# Side-chain changes in a minibinder against a Sphingomonas TIGR02466 family protein

## The starting design

The starting design was a 71-residue minibinder modelled against a TIGR02466 family protein from Sphingomonas. Every structure and outcome described here was computed, and none was checked by experiment.

Target sequence: MLDRGGAAAAKLADLATKAAVRLSTFEGRDAKALDWTVKMWANISPPGALNMSHAHPGVLWAAVYYVDMGGASAEDGGELFFEDPRFPVPLMRMPGFRMLGIDGQPQVHERRWPTRAGDLVLFPAWLRHGVRPHGGSRDRISVAMNIDVRG

Starting binder sequence: DEFLDELDAALKDIYDGDDDDDDIKKLAKKANVIIVAYNANTGKLRLFFWGPNFGYEKEYTKEELEKLKKR

Computed backbone of the complex, before any changes:
Amino acid sequence: MLDRGGAAAAKLADLATKAAVRLSTFEGRDAKALDWTVKMWANISPPGALNMSHAHPGVLWAAVYYVDMGGASAEDGGELFFEDPRFPVPLMRMPGFRMLGIDGQPQVHERRWPTRAGDLVLFPAWLRHGVRPHGGSRDRISVAMNIDVRG
Amino acid sequence: DEFLDELDAALKDIYDGDDDDDDIKKLAKKANVIIVAYNANTGKLRLFFWGPNFGYEKEYTKEELEKLKKR
């Protein structure tokens, strides 16, 4: 399936992989010599669609490229969000309570990432993430990638 | 590719140099999560560094990235 995406899909996968290599090391050295692989698929999200918080076990990096926002602006929902891997429980204990970070700012348990057409977003595949309900009137089109290493 | 060159420049800006500029930038060196977003339409690059007790975000415009690449 992904092999039929043509030159544009191949360029996108290549860019995402090269960025992942730049953010990776293996045994204290840069990781470009590893045998990198990409699995790539399109997501078509109708109005109201969402994804529950999840992670991609067994792969190293994940990426998403946003092709068409389905008429949504940044305020219409549908944003990507990331969860703090360490602290899901304290905010459930007492909503509104925040521990301060060592930078003096309130710690966050979730980071919302407003997305727009043309965004390529790259993050560790083990990081829990989801997509909030799509508030646009048309289908949102994005391309997801799992970036891994053979062997 | 202009994105990859810009990513290299931004990473150098964050990681290369002394720790005396900003306590928050020092913490970026100790992050265990990095999120990178690049917009092909605007040329804007956003980096987010997330560690045990901190989050640090840096946003670069296309103009800023062009200046960084000239260094």

The binder's first strand ran alongside a target strand, with backbone hydrogen bonds from binder V36 and Y38 to target L122 and L120. Side chains from this strand met a largely hydrophobic target surface that included F82, W113, F123 and L127. The binder's first helix lay against the target helix bearing L15, A19 and R22. Its second strand rested on target R111 and W113, and the following loop reached target R86 and I102.

Each trial made one change to the current lead, the best design up to that point. A change was carried forward only if it improved the prediction.

## Trial 1: N41E

Next to the starting design, the N41E variant was predicted to bind about equally well. Binder N41, in the loop after the first strand, had hydrogen-bonded to the backbone of target A117. Glutamate, which lacks the amide donor, only grazed A117, and the backbone bond from binder A40 to target G118 also disappeared. These losses had little apparent cost, but the change was not kept.

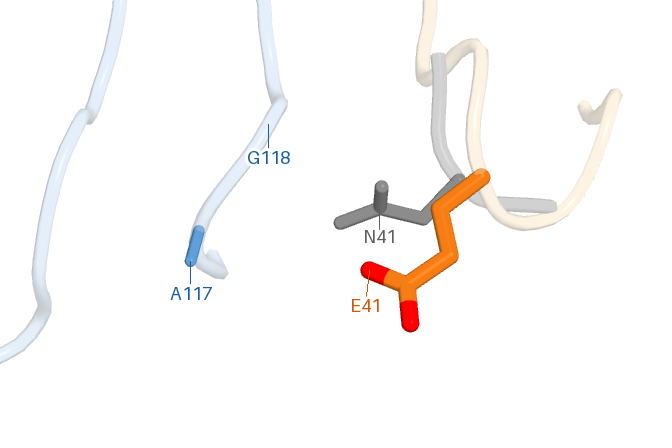
Binder N41E beside target A117 and G118, with the old side chain in gray, the new one in orange and target residues in blue. In every panel, a dashed line is a polar contact in that particular model; the description keeps to bonds found in a majority of the models.

## Trial 2: D8Y

The computed verdict on D8Y was a loss. In the binder's first helix, D8 had packed against target R22 and formed a salt bridge with it. Tyrosine kept the packing but could not pair with the charge, while binder L4 lost contact with target R22 and binder L11 with target L23. The acid may have helped to seat the helix.

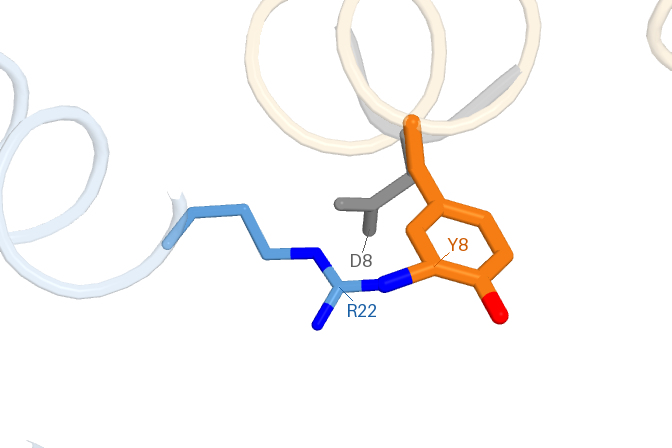
Binder D8Y with target R22.

## Trial 3: D1Q

There was reason to expect that D1Q would weaken binding. The binder's N-terminal residue only brushed target L15, whether as aspartate or glutamine, and binder F3 actually gained packing on L15. The change removed a negative charge, but the contacts did not account for the poorer result.

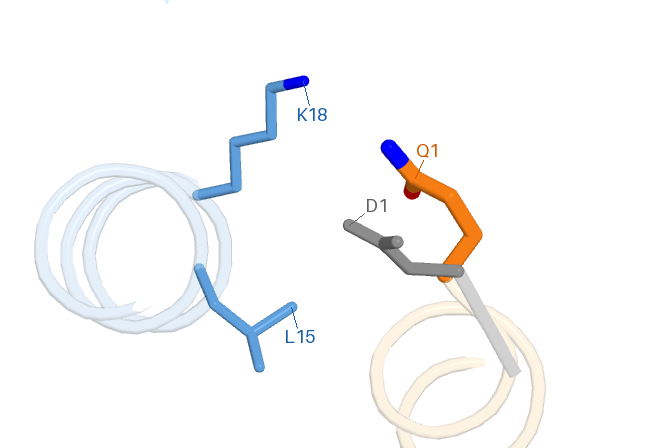
Binder D1Q near target L15 and K18.

## Trial 4: G51S

Given G51S, the binder was predicted to hold the target less well. G51, in the loop after the binder's second strand, had accepted a backbone hydrogen bond from target R86. Serine made no lasting target contact, although neighbouring binder P52 now packed on R86. Glycine allows backbone angles that other residues adopt poorly, so even a small side chain may have reshaped the loop.

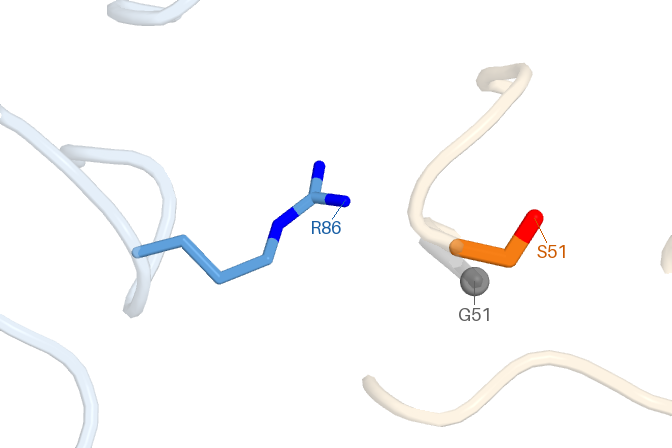
Binder G51S with target R86.

## Trial 5: N39T

The N39T variant's predicted affinity decreased. At the end of the binder's first strand, N39 had hydrogen-bonded to target D119 and the backbone of target A117, and had packed on G118 and D119. Threonine retained only the D119 contacts. Binder A37 also lost its packing on target V121, as did binder F54 on target I102. The shorter, branched side chain probably could not span this target turn as the amide had.

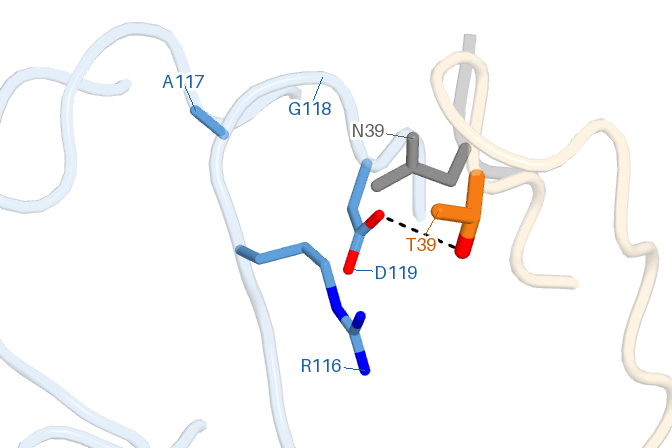
Binder N39T beside target R116, A117, G118 and D119.

## Trial 6: I35T

Once I35T was made, the modelled interaction was undermined. I35 projected from the binder's first strand onto target F82, W113, F123 and L127. Threonine still met the aromatic residues but no longer reached L127. Packing between binder F54 and target I102 was lost too, along with the salt bridge from binder E57 to target R111. A smaller side chain with a hydroxyl was probably a poor match for so hydrophobic a site.

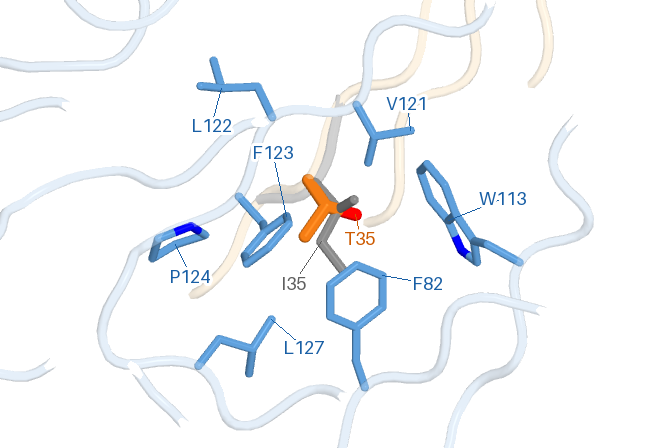
Binder I35T among target residues including F82, W113, F123 and L127.

## Trial 7: P52N

Compared with the current lead, still the starting design, P52N was predicted to bind about as well. In the binder loop, proline had only skimmed target R86, and asparagine skimmed both R86 and target I102. The proline ring seemed dispensable, but the amide offered no evident advantage and was not adopted.

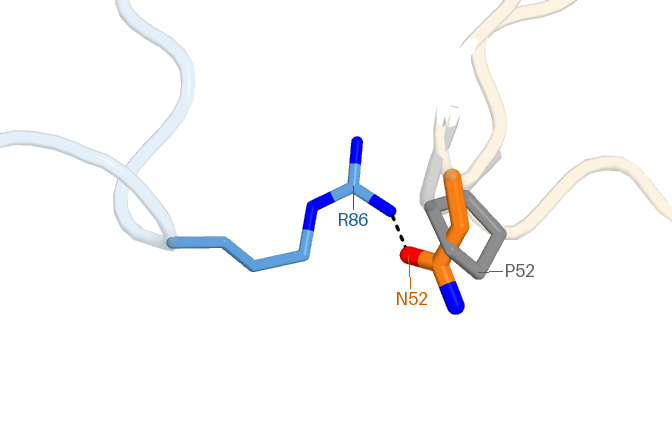
Binder P52N near target R86.

## Trial 8: G51Y

For G51Y, the computed verdict was a heavy loss. Like serine, tyrosine gave up the backbone hydrogen bond from binder position 51 to target R86 and found no stable contact in return. This time the backbone bond between binder N53 and target I102 also broke. Both substitutions suggested that the loop relied on glycine, with the bulkier replacement disturbing more of it.

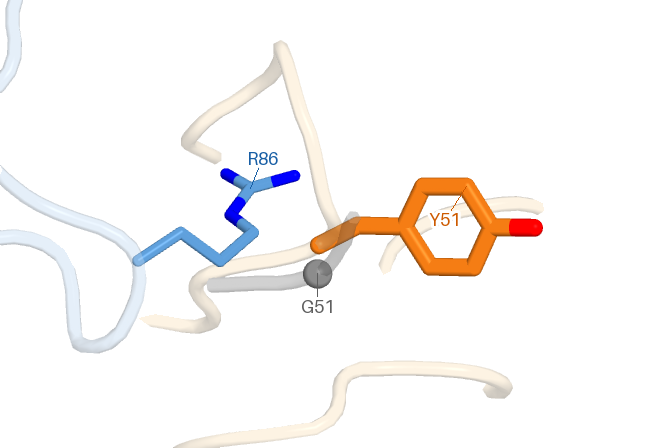
Binder G51Y with target R86.

## Trial 9: I24T

I24T was expected to make binding neither stronger nor weaker. Position 24 lay in the binder's second helix, and neither isoleucine nor threonine touched the target consistently. The exchange of a hydrophobic side chain for a polar one was apparently tolerated here, and the lead kept its isoleucine.

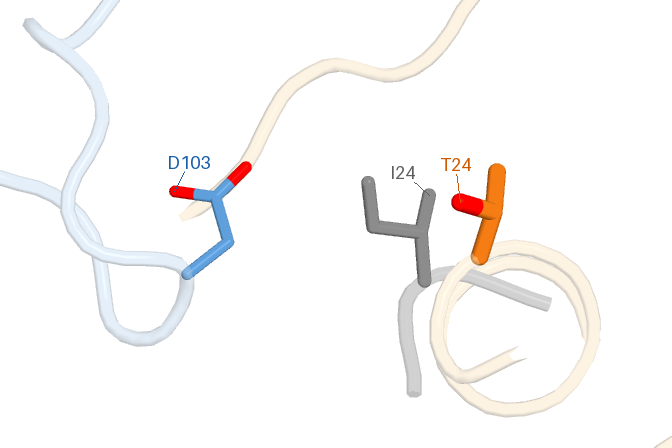
Binder I24T near target D103.

## Trial 10: G55T

With G55T, the binder was predicted to bind the target better, and this variant became the current lead. G55, in the binder's third strand, had lightly touched target D103, whereas threonine had no persistent target contact. The gains lay elsewhere: binder I24 packed on target D103, and binder W50 on target H109. Threonine favors strand conformations far more than glycine does, so it may have acted indirectly by steadying the binder's sheet.

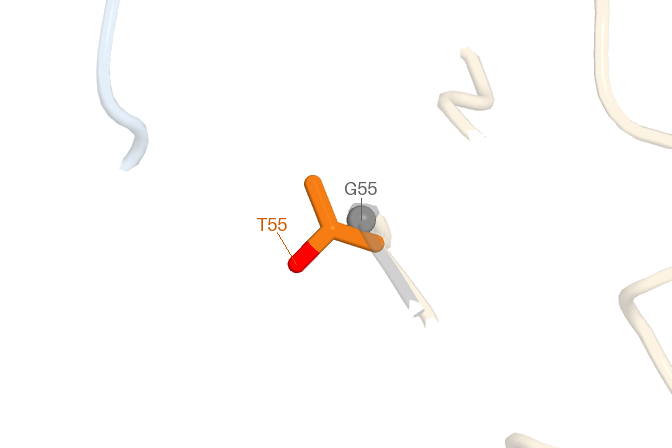
Binder G55T, with no target residue close enough to be drawn.

## Trial 11: W50Y

The computed affinity fell with W50Y. In the binder's second strand, W50 had packed across target F82, E83 and D84 and the stretch from V108 to R111. Tyrosine packed only on target D84 and P85. The backbone bond from binder N53 to target I102 was lost, and binder R46 came close to the like-charged target R116. A single ring evidently covered less of this broad site than the indole had.

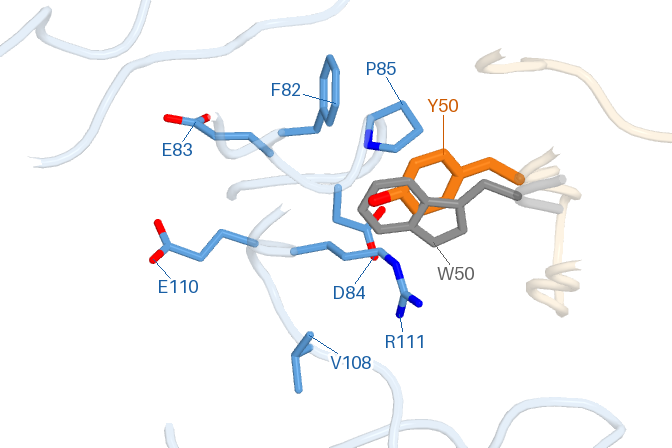
Binder W50Y with target residues including F82, D84, P85, V108 and R111.

## Trial 12: K12N

Making K12N weakened the predicted interaction. Neither residue at this position in the binder's first helix had a regular target contact, so the interface offered no direct explanation. Asparagine is less favorable in helices than lysine, and an effect on the binder's own structure was one possibility.

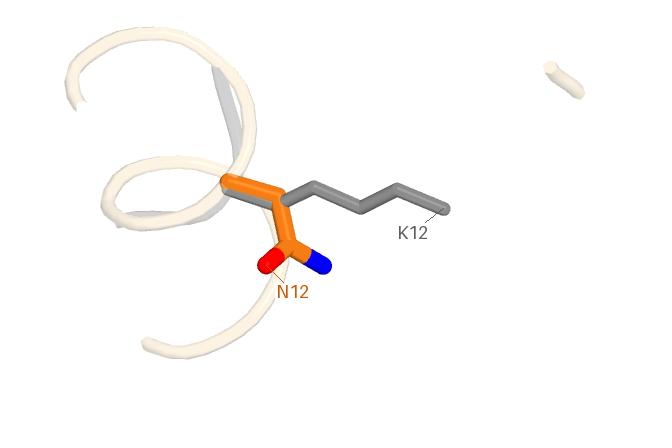
Binder K12N, with no target residue near enough to be shown.

## Trial 13: A40L

Next to the current lead, the A40L variant was predicted to bind far better, and it took over as lead with G55T retained. A40, just beyond the binder's first strand, had contributed only a backbone hydrogen bond to target G118. Leucine preserved that bond and added packing on target Y65. Binder D8 ceased to pack on target R22, although their salt bridge remained. The longer side chain probably buried aromatic surface that alanine could not reach.

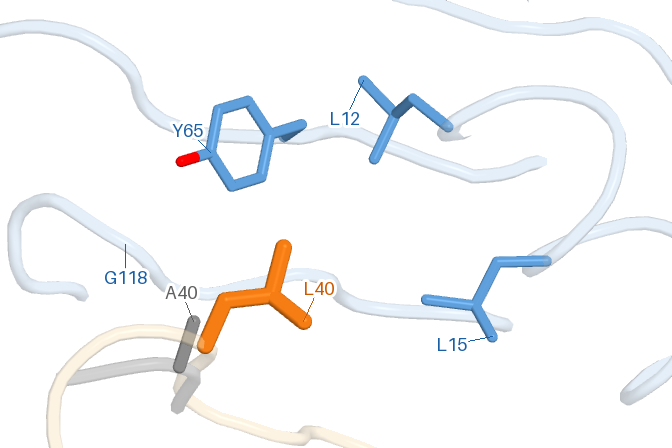
Binder A40L with target L12, L15, Y65 and G118.

## Trial 14: N53E

N53E came out as a predicted loss. Both residues at this binder loop position formed the backbone hydrogen bond with target I102. Elsewhere, binder D8 regained packing on target R22, while binder F3 lost its contact with target L15. These shifts gave no clear explanation, although the added charge or the loss of asparagine's backbone preferences might have been unfavorable in the loop.

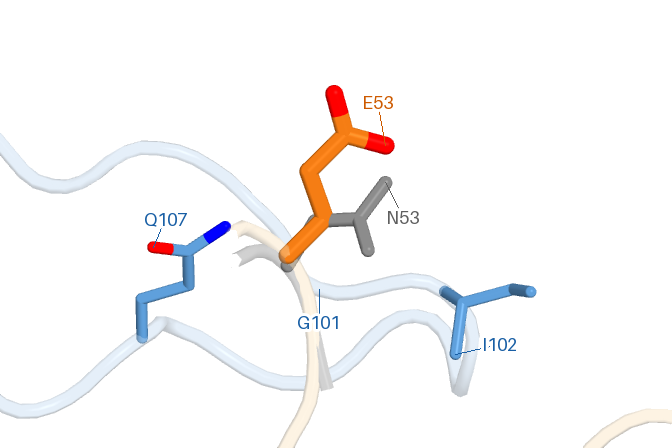
Binder N53E beside target G101, I102 and Q107.

## Trial 15: V36L

V36L was expected to leave binding strength about where it was. Leucine kept the backbone hydrogen bond from the binder's first strand to target L122 and added side-chain packing on that residue. Binder L7 and D8 also gained packing on target R22. The extra contacts brought no clear benefit, perhaps because leucine suits a strand less well than valine, and the change was set aside.

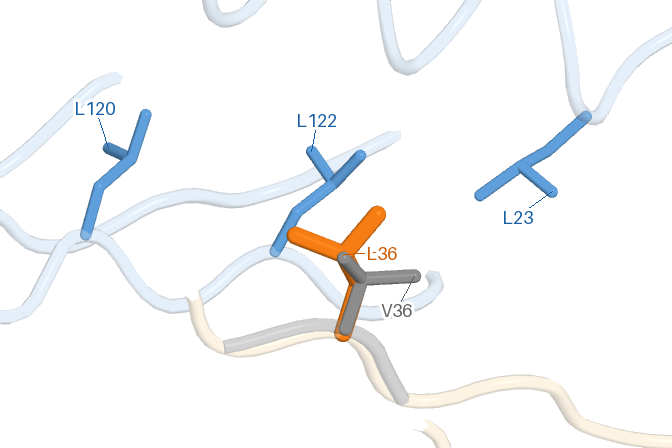
Binder V36L with target L23, L120 and L122.

## Trial 16: F54A

Given F54A, the binder would be expected to bind less well. In the current lead, this binder loop residue made only glancing contact with target I102, and alanine did likewise. The contacts therefore did not explain the decline. The ring may have supported the loop or the binder's own core.

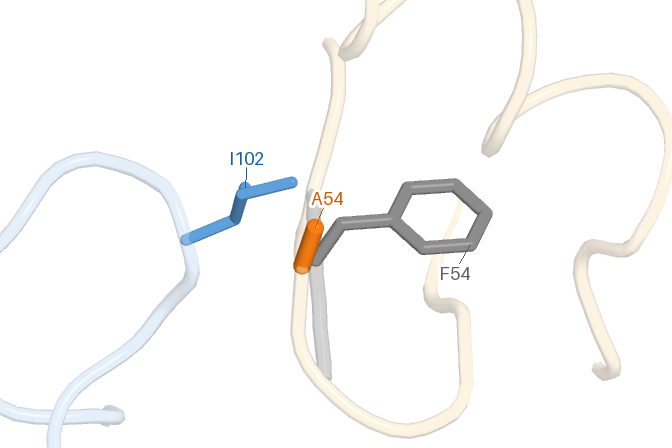
Binder F54A near target I102.

## Trial 17: F3I

The F3I variant's predicted affinity was roughly maintained. Near the start of the binder's first helix, F3 had packed on target L15 and A19, whereas isoleucine reached only L15. A smaller hydrophobic residue seemed sufficient at this end of the helix, but with no gain the phenylalanine stayed.

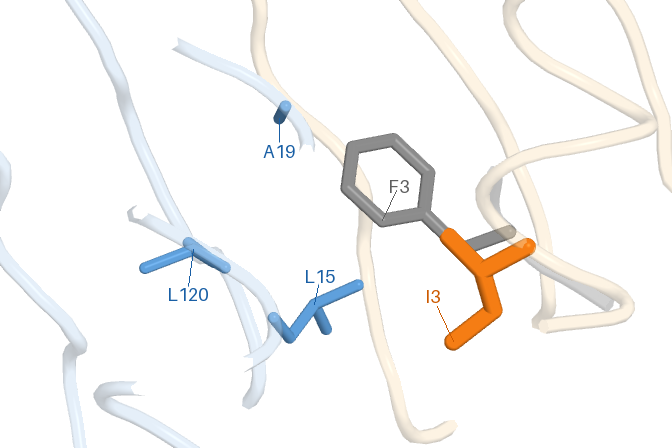
Binder F3I with target L15, A19 and L120.

## Trial 18: W50R

With W50R in place, the modelled interaction was weakened. Arginine formed a salt bridge with target D84, but it gave up the tryptophan's broad packing and lay close to the positive charge of target R86. Binder V33 also lost contact with target P124, while binder D8 regained packing on target R22. As with tyrosine, the likely cost was the loss of surface coverage, which the new charge pair did not offset.

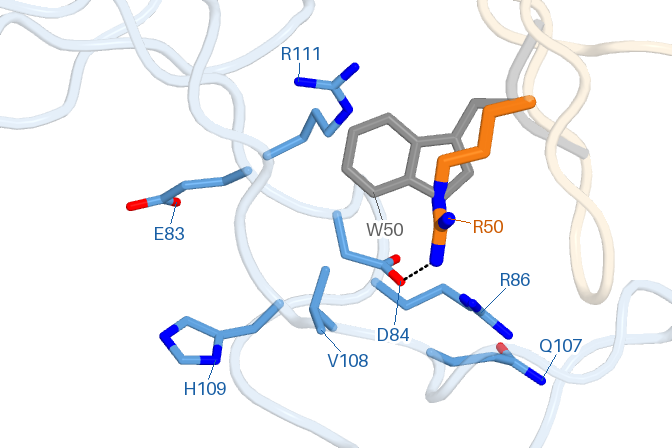
Binder W50R with target residues including E83, D84, R86 and R111.

## Trial 19: V33A

Against the current lead, V33A was predicted to bind about equally well. V33, in the binder's first strand, had packed on target P124, W126 and L127, and alanine retained only W126. Binder W50, however, now packed on target L127 and hydrogen-bonded to the backbone of target V108, and binder D8 packed on target R22. These adjustments may have compensated for the smaller side chain. The change was not carried forward.

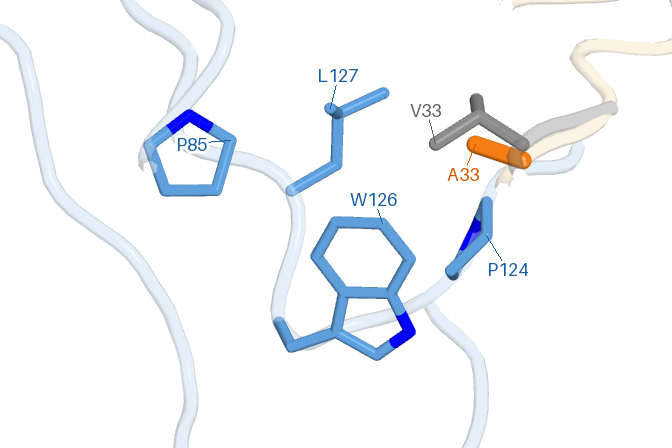
Binder V33A with target P85, P124, W126 and L127.

## The final design

The best design overall combined G55T and A40L. It was predicted to bind far better than the starting design, and its interface was modelled with confidence.

Final binder sequence: DEFLDELDAALKDIYDGDDDDDDIKKLAKKANVIIVAYNLNTGKLRLFFWGPNFTYEKEYTKEELEKLKKR

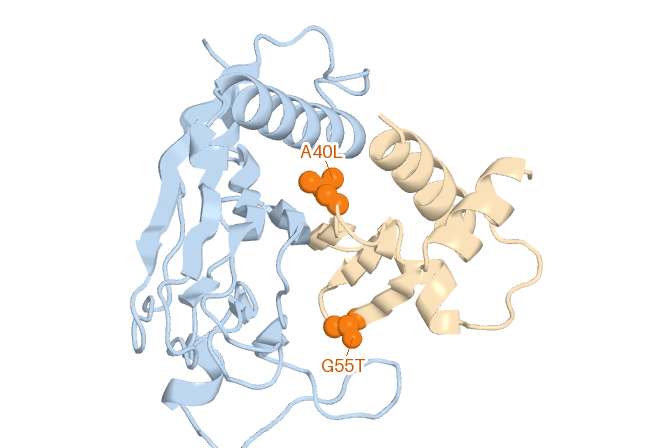
The whole final complex, with the target in pale blue, the binder in pale orange and the side chains that differ from the start as orange spheres.

## What the target wants from a binder

The predictions favored a binder whose strand paired with the target backbone at L120 and L122, with well-fitted hydrophobic side chains around it. At binder position 35, isoleucine suited the patch formed by target F82, W113, F123 and L127. At position 50, tryptophan covered the surface between target F82 and R111 better than tyrosine or arginine. Leucine at position 40, reaching target Y65, gave the largest predicted gain.

The preferred polar residues were an acid at binder position 8, opposite target R22, and asparagine at position 39, bridging target A117 and D119. The models also favored residues that may shape the binder itself: glycine at 51, asparagine at 53, phenylalanine at 54 and threonine at 55. Binder D1 and K12 fared better than their replacements for reasons the contacts left unclear. Binder positions 3, 24, 33, 36, 41 and 52 each tolerated the one substitution tried.

The predictions argued against putting a small polar residue at binder position 35, shortening the amide at 39, removing the charge at 8 or trading the indole at 50 for a salt bridge. They weighed most heavily against a bulky side chain in place of binder G51.